# A nanobody against a YgiT-type zinc finger protein

A tyrosine near the target's C terminus is the landmark of this site, standing between a glutamate and a mostly hydrophobic tail rich in methionine. The target is a YgiT-type zinc finger protein from Aggregatilinea, possibly one domain of it, and the binder is a 122-residue nanobody. All structures and binding effects described here come from calculation rather than experiment.

Target sequence: MATCTVCGGKMKSAREDVVRVIEGQPVRVLDLSVNKCTVCGAITLKRWFSLKEIDAMLQDRLKHTQFDAITWEQLISEYALPAMMIM

Starting nanobody: QVQLQESGGGSVQPGGSLTLSCAASGYTSSSFPMGWFRQAPGKENEGVAAISTSGSYTTYADSVKGRFTISRDNAKDTVYLRMNSLKPEDTAIYYCASLKYDSSTDSFTIYWGQGTQVTVSS

Modelled complex:
Amino acid sequence: MATCTVCGGKMKSAREDVVRVIEGQPVRVLDLSVNKCTVCGAITLKRWFSLKEIDAMLQDRLKHTQFDAITWEQLISEYALPAMMIM
Amino acid sequence: QVQLQESGGGSVQPGGSLTLSCAASGYTSSSFPMGWFRQAPGKENEGVAAISTSGSYTTYADSVKGRFTISRDNAKDTVYLRMNSLKPEDTAIYYCASLKYDSSTDSFTIYWGQGTQVTVSS
């Protein structure tokens, strides 16, 4: 279990809604899988994806479909393999 | 249960072209991310190309950029790898792969095809 870099508390897996702004449009990623500090509430992403990769997936999807929210499960199910190839 | 079947492998001379196909079945009606991997004798498995569920987002290994093109036809649940300007170092077993995310375990499962041989030699 990872240790929080902000306060030293213990980190646990959690699900959080996160808002990303893509070319001025707010988009909610629902139930994003994250690590969350049990003491201070600080959030870090899982090792597999960064905010840059999440934004790239959202940006590509918005070119083809209008939406203001998407579950993490749906987004990653659509994009996971191409995104993992660039690591 | 997802099943992947590759086809289109064979022997070609250097500079030649081949198109691989991967037909998918047993998943939801369409639209799952797909990719191609390869393993040459004595080497580790390496990613070659991948494509998003819609086909709009593609990635390539540096060694194949400009020579290989991945595409998909979601009406046929099929992904293609068009390989041009083939070199002896492209000789490998090519595997089609699909990746499923399981939100309950926050993990990925990779489904593999059986592989198709590509041989590039004079």

Numbering runs sequentially along each chain and follows no antibody scheme. In the starting model, CDR2 lies along the target's D60, H64, E78, Y79 and P82. The binder's P33, F37, A50 and L99 gather around target L81, while the rest of CDR3 reaches target E73 and I76 and the strand residues R15 and S33. Each variant is built on the current lead, the best design so far, and compared with it.

## CDR2 beside the target's Y79 and P82

S52T is predicted to weaken binding. The binder's S52, in CDR2, rests against target Y79, but with threonine there the complex cannot be modelled reliably. Threonine keeps the hydroxyl and adds a methyl next to the backbone, so one possible reading is that the site has little room for a branch so close to the main chain. The starting design remains the lead.

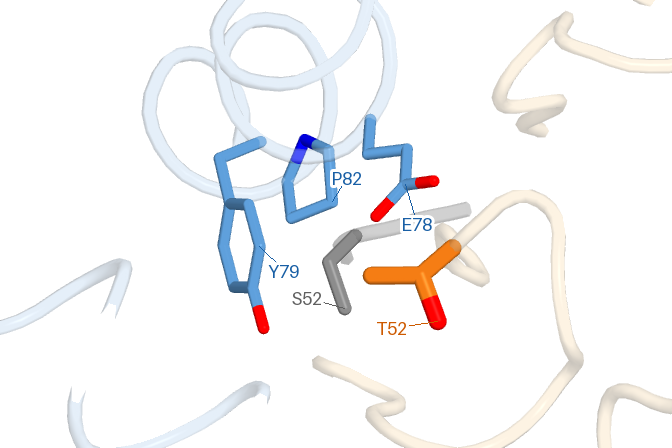
S52T near target E78, Y79 and P82, with the old side chain in gray, the new one in orange and target residues in blue. Only one of the repeated predictions is pictured each time, with dashes for its possible hydrogen bonds; only those that persist from model to model count as bonds in the text.

T59Y leaves predicted binding about where it was. The binder's T59, also in CDR2, hydrogen-bonds to the backbone of target P82 and touches P82 and I86. Tyrosine gives up the bond and lies against L81, P82 and M85. The broader hydrophobic contact may roughly repay the lost polar one, and the change is not kept.

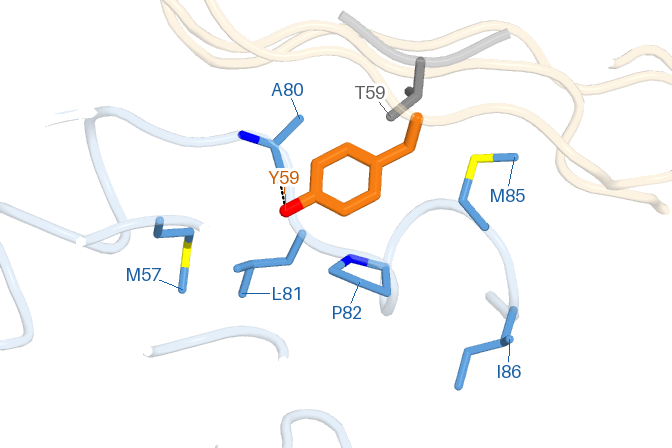
T59Y with target L81, P82, M85 and I86.

The calculation strongly favors S52N. Asparagine keeps the contact that serine makes with target Y79 and adds a hydrogen bond to it. Nearby, the binder's P33 and T53 lose their contacts with target S77, yet the design comes out well ahead. A short amide, unbranched at its first carbon, seems to offer useful polar reach without crowding the loop. This variant becomes the current lead.

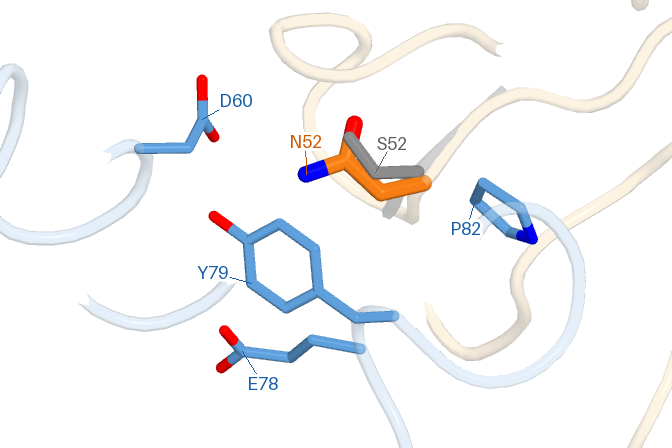
S52N beside target Y79, with D60, E78 and P82.

## CDR3 on the helix around E73

Y101F is disfavored by the calculation. The binder's Y101 spans target W72, E73 and I76, whereas phenylalanine retains only I76. The hydroxyl has no identified hydrogen bond, but it may help seat the ring against this partly polar stretch of helix. Tyrosine stays.

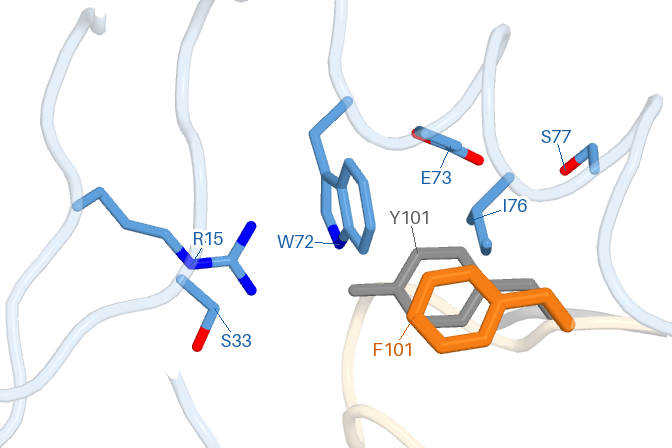
Y101F with target W72, E73, I76 and S77.

## CDR2 between E78 and D60

T53Y is predicted to weaken binding sharply. The binder's T53 sits against target E78, and their backbones share a hydrogen bond. The tyrosine variant has no dependable docked arrangement, so its contacts cannot be read. A large ring may be hard to accommodate where the main chains come this close, and the lead keeps threonine.

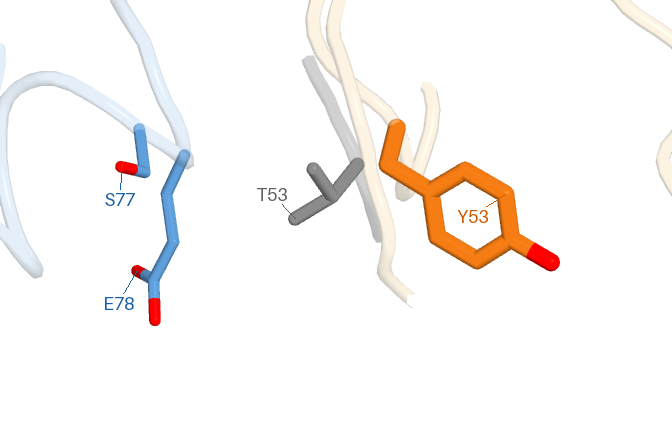
T53Y next to target S77 and E78.

Y57P is strongly disfavored by the calculation and is dropped. The ring of the binder's Y57 covers target D60, Y79 and P82, while the proline variant fails to settle convincingly on the target. Proline removes the aromatic surface and the backbone NH, and it restricts how the loop can bend. Any of these could be responsible.

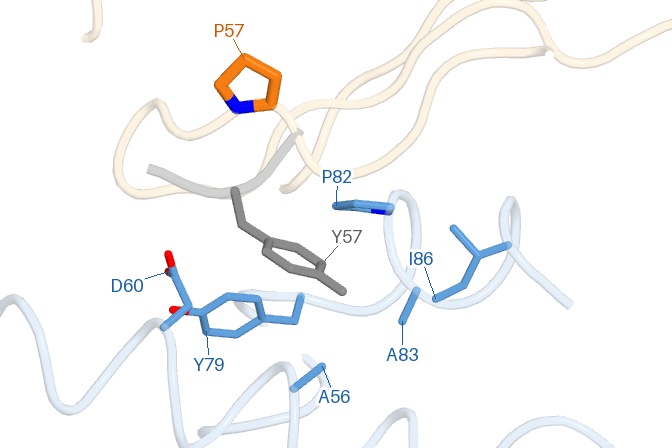
Y57P, laid onto the earlier design's pose, with target A56, D60, Y79 and P82.

With N52E, predicted binding becomes much weaker. Glutamate still touches target Y79, but it loses the asparagine's hydrogen bond and brings a negative charge close to target D60. Repulsion between the carboxylates probably adds to the cost of a longer side chain. The lead is unchanged.

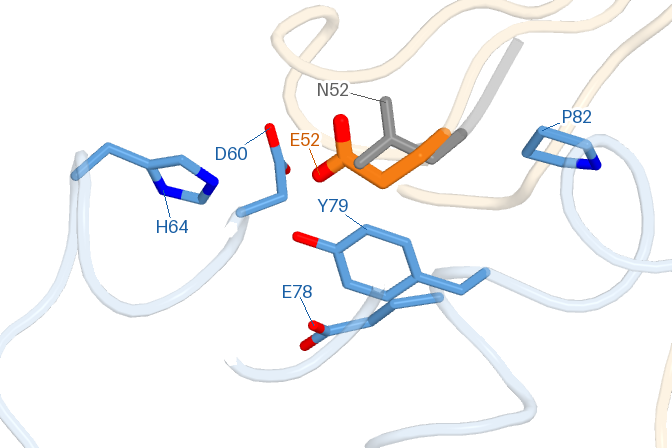
N52E with target D60, H64, E78, Y79 and P82.

The calculation also strongly disfavors N52Q. Glutamine carries the same neutral amide as the asparagine that bonds to target Y79, just one methylene farther out, yet no trustworthy complex emerges. Charge alone therefore cannot account for the preferences at binder position 52. Length appears to matter too, and asparagine stays.

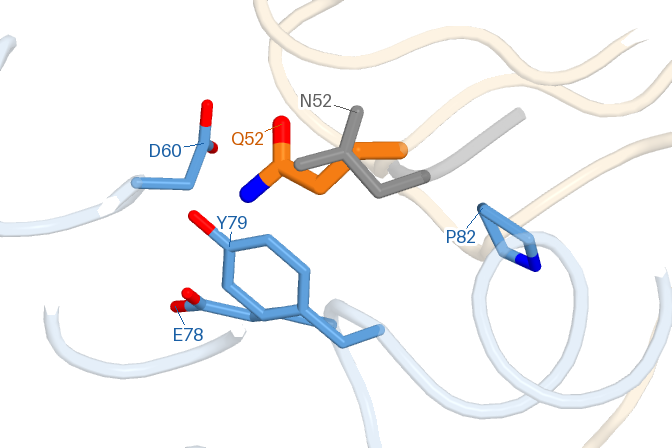
N52Q with target D60, E78, Y79 and P82.

## The loops around the helical site

F32Y+T59Y+D102E is predicted to strengthen binding. In CDR1, the binder's F32 has no steady contact, and Y32 only grazes target S77. Position 102 in CDR3 makes no lasting contact as either aspartate or glutamate. Y59 gives up the threonine's hydrogen bond to the target's P82 backbone and lies across P82, M85 and I86. The binder's F37 also gains target M85, and its Y57 gains I86.

Better coverage of the hydrophobic tail is a plausible explanation, but no single change can take the credit. T59Y alone is about neutral in the starting design, and the other changes are not tested separately. All three enter the current lead.

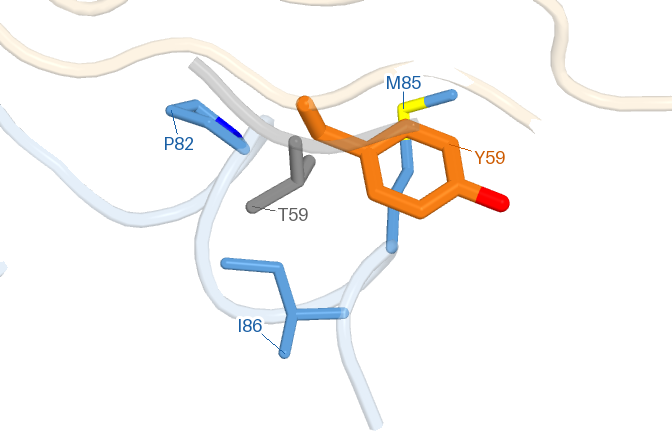
T59Y, from the combined variant, with target P82, M85 and I86.

S56K is predicted to weaken binding considerably. The binder's S56, in CDR2, hydrogen-bonds to target D60 and touches H64. Lysine keeps only the H64 contact and forms no salt bridge with D60, despite its opposite charge. Contacts shift elsewhere too, with the binder's F37 moving from target L81 to M84 and its P33 losing E78. The site seems to need a short, well-placed hydrogen-bond donor more than a positive charge, so serine is retained.

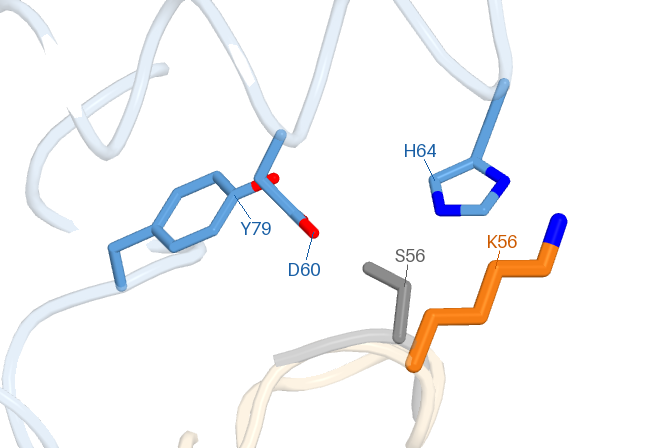
S56K with target D60, H64 and Y79.

## The methionine-rich tail

A50I is favored by the calculation. The binder's A50, at the base of CDR2, touches target L81, P82 and M85, while isoleucine meets M84 and M85. The surroundings adjust as well: the binder's P33 exchanges target L81 for S77, Y79 and A80, and its F37 loses L81 and M85. A larger aliphatic group probably suits the flexible, nonpolar methionines, though the gain may owe something to the whole rearrangement.

The change is carried forward. In this new lead, the binder's F37 touches target M87, its G47 forms a main-chain hydrogen bond with M85, and its Y59 bonds to the backbone of Y79.

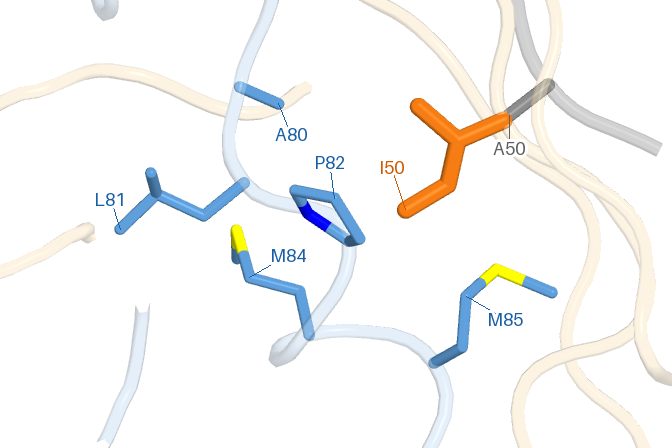
A50I with target A80, L81, P82, M84 and M85.

L99S brings a large predicted loss of binding. In the current lead, the binder's L99, in CDR3, rests against target M84. Serine instead touches L81 and hydrogen-bonds to the A80 backbone, and the nanobody shifts on the target. The binder's F37 and I50 pick up L81 but lose M87 and M85, respectively, and the bond from G47 to target M85 disappears. The new polar contact seems a poor exchange for a leucine that fits the tail, so leucine stays.

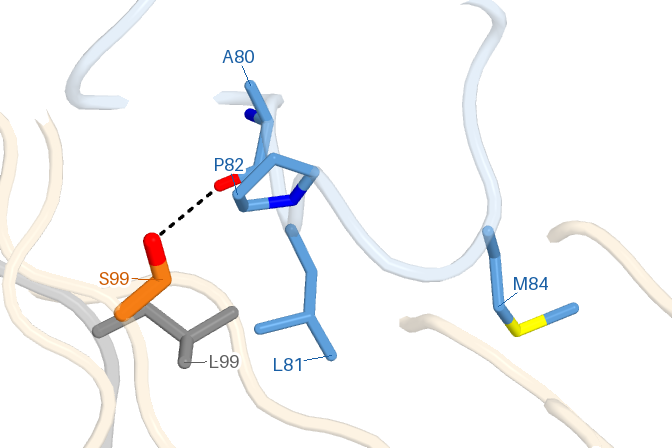
L99S with target A80, L81, P82 and M84.

## The flanks at D60 and E73

The calculation strongly disfavors S56V, and it is set aside. Valine touches target H64 as serine does, but it cannot hydrogen-bond to D60. The binder's Y57 also loses target A56, and its Y59 loses the bond to the Y79 backbone, although some contacts appear elsewhere. Lysine and valine are chemically very different and both give up the D60 bond, which supports the inference that this bond helps anchor CDR2.

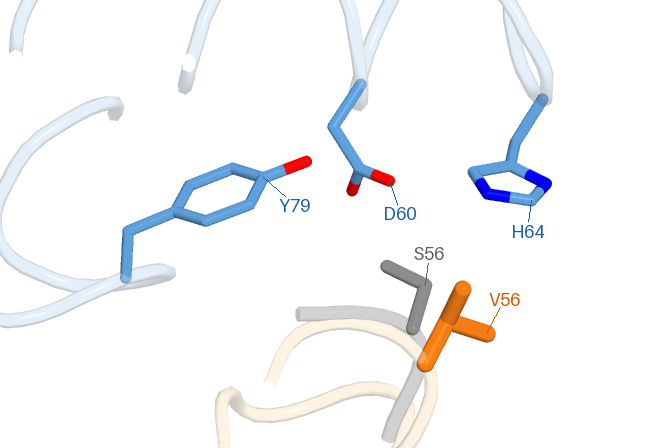
S56V with target D60, H64 and Y79.

S103H makes little difference to predicted binding. The binder's S103, in CDR3, touches target E73 in the current lead. Histidine keeps that contact and adds a hydrogen bond from its own backbone to target R15, while the binder's L99 loses M84. The position appears to tolerate a larger residue without profiting from it, and the lead keeps serine.

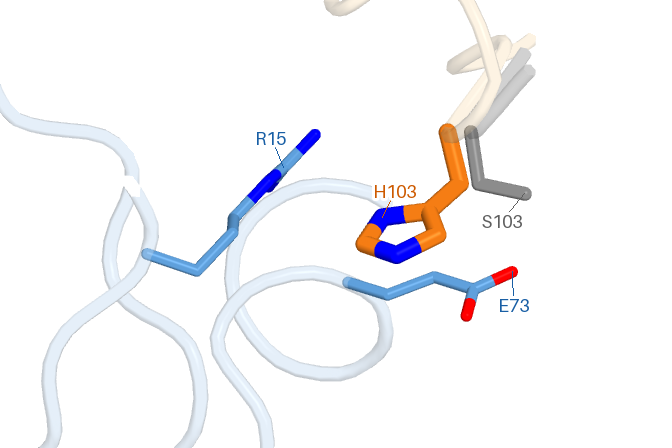
S103H with target R15 and E73.

Y57F is essentially neutral in the calculation. Both rings contact target A56, D60 and Y79, suggesting that the aromatic surface does the work here and the hydroxyl is dispensable. This contrasts with binder position 101, where the same substitution costs contacts and is predicted to weaken binding. With no clear gain, Y57 stays.

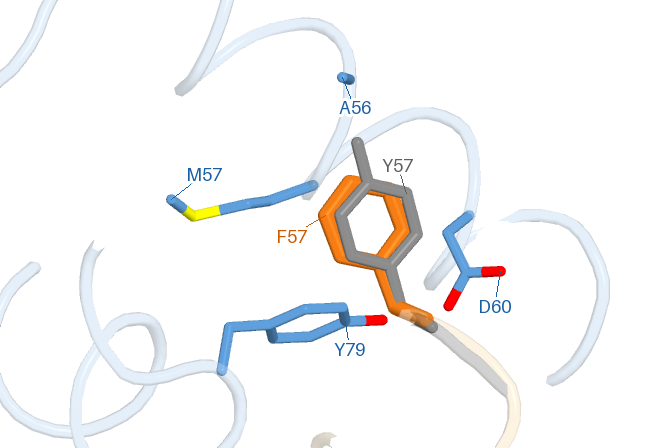
Y57F with target A56, M57, D60 and Y79.

## The center of the site, from S77 to M84

S31H+P33H+N52L is predicted to weaken binding greatly. In the lead, the binder's S31 just brushes target S77, and its P33 lies along S77, E78, Y79 and A80. Its N52 still touches Y79, though the earlier hydrogen bond is no longer seen. With all three replaced, the calculation finds no reliable placement for the nanobody. Histidine might crowd the close fit at position 33, and leucine removes the polarity at 52, but the effects cannot be separated. None of the changes is kept.

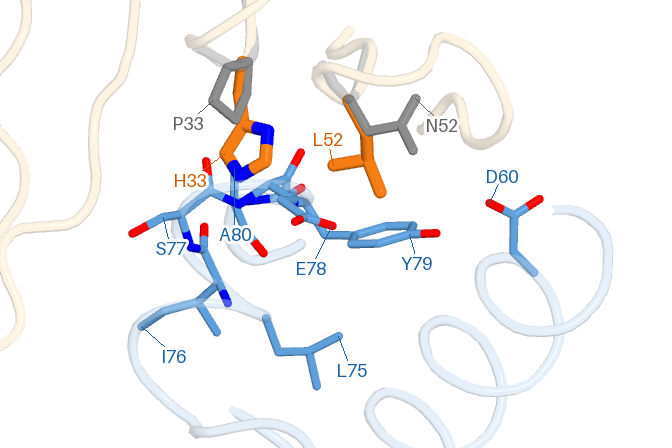
P33H and N52L, laid onto the earlier design's pose, with target D60, S77, E78, Y79 and A80.

L99F is disfavored by the calculation. Phenylalanine keeps the leucine's contact with target M84, and the backbone of the binder's S103 gains a bond to target R15. However, the binder's Y59 loses its bond to the Y79 backbone, and its F108 loses target L81. The rigid ring may displace neighbors that leucine accommodates. Taken with the serine result, this suggests that both hydrophobicity and shape count at position 99, and leucine is retained.

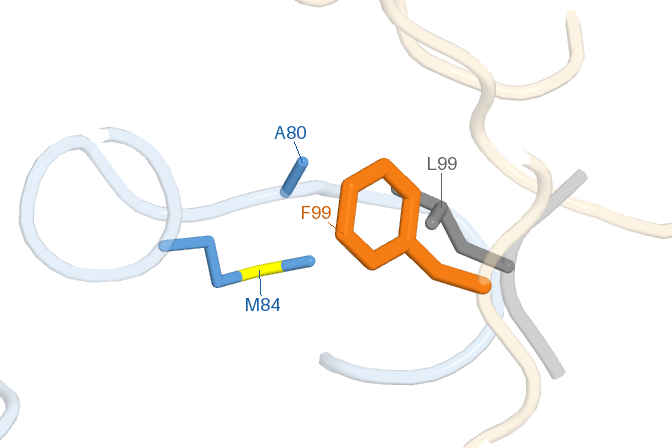
L99F with target A80 and M84.

## The complex as a whole

The best design is the lead reached with A50I, which carries F32Y+A50I+S52N+T59Y+D102E relative to the start. It is predicted to bind much more strongly than the starting nanobody, and its interface is modelled with confidence.

Final nanobody: QVQLQESGGGSVQPGGSLTLSCAASGYTSSSYPMGWFRQAPGKENEGVAIINTSGSYTYYADSVKGRFTISRDNAKDTVYLRMNSLKPEDTAIYYCASLKYESSTDSFTIYWGQGTQVTVSS

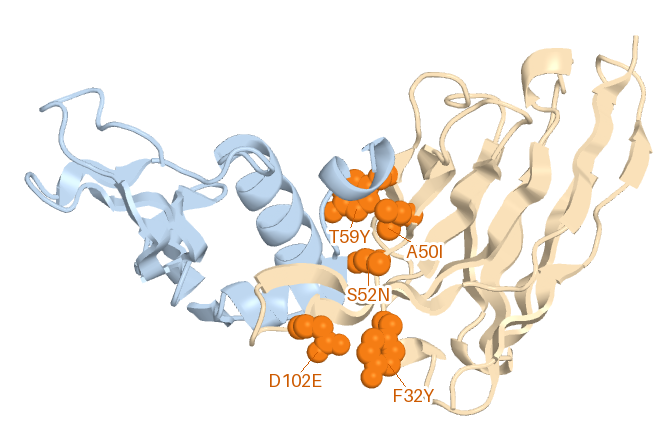
The whole final complex, with the target in pale blue, the binder in pale orange and the side chains that differ from the start as orange spheres.

## What this target wants from a binder

Around the target's Y79, the predictions favor a closely fitted CDR2. Asparagine is the best residue tried at binder position 52, although its hydrogen bond does not persist in the final model. The binder's T53 pairs its backbone with target E78, its S56 supplies a short hydroxyl to D60, and position 57 needs an aromatic ring, with tyrosine or phenylalanine serving about equally. From CDR1, P33 lies along target S77 to A80.

Along the target's tail, the predictions favor medium-sized aliphatic side chains, with isoleucine at binder position 50 and leucine at 99. The binder's Y59, F37, F108, I110 and W112 complete the nonpolar cover from target P82 to M87, and G47 bonds to the M85 backbone, though their separate benefits are not established. On the CDR3 side, tyrosine is preferred to phenylalanine at 101, position 103 accepts serine or histidine, and the binder's D106 forms a salt bridge with target R15 and a hydrogen bond with S33.

The predictions argue against threonine or longer side chains at binder position 52, including an acid that approaches target D60. They also disfavor a bulky ring at 53, replacements at 56 that give up the D60 bond, proline at 57, and either a small polar residue or an aromatic ring at 99.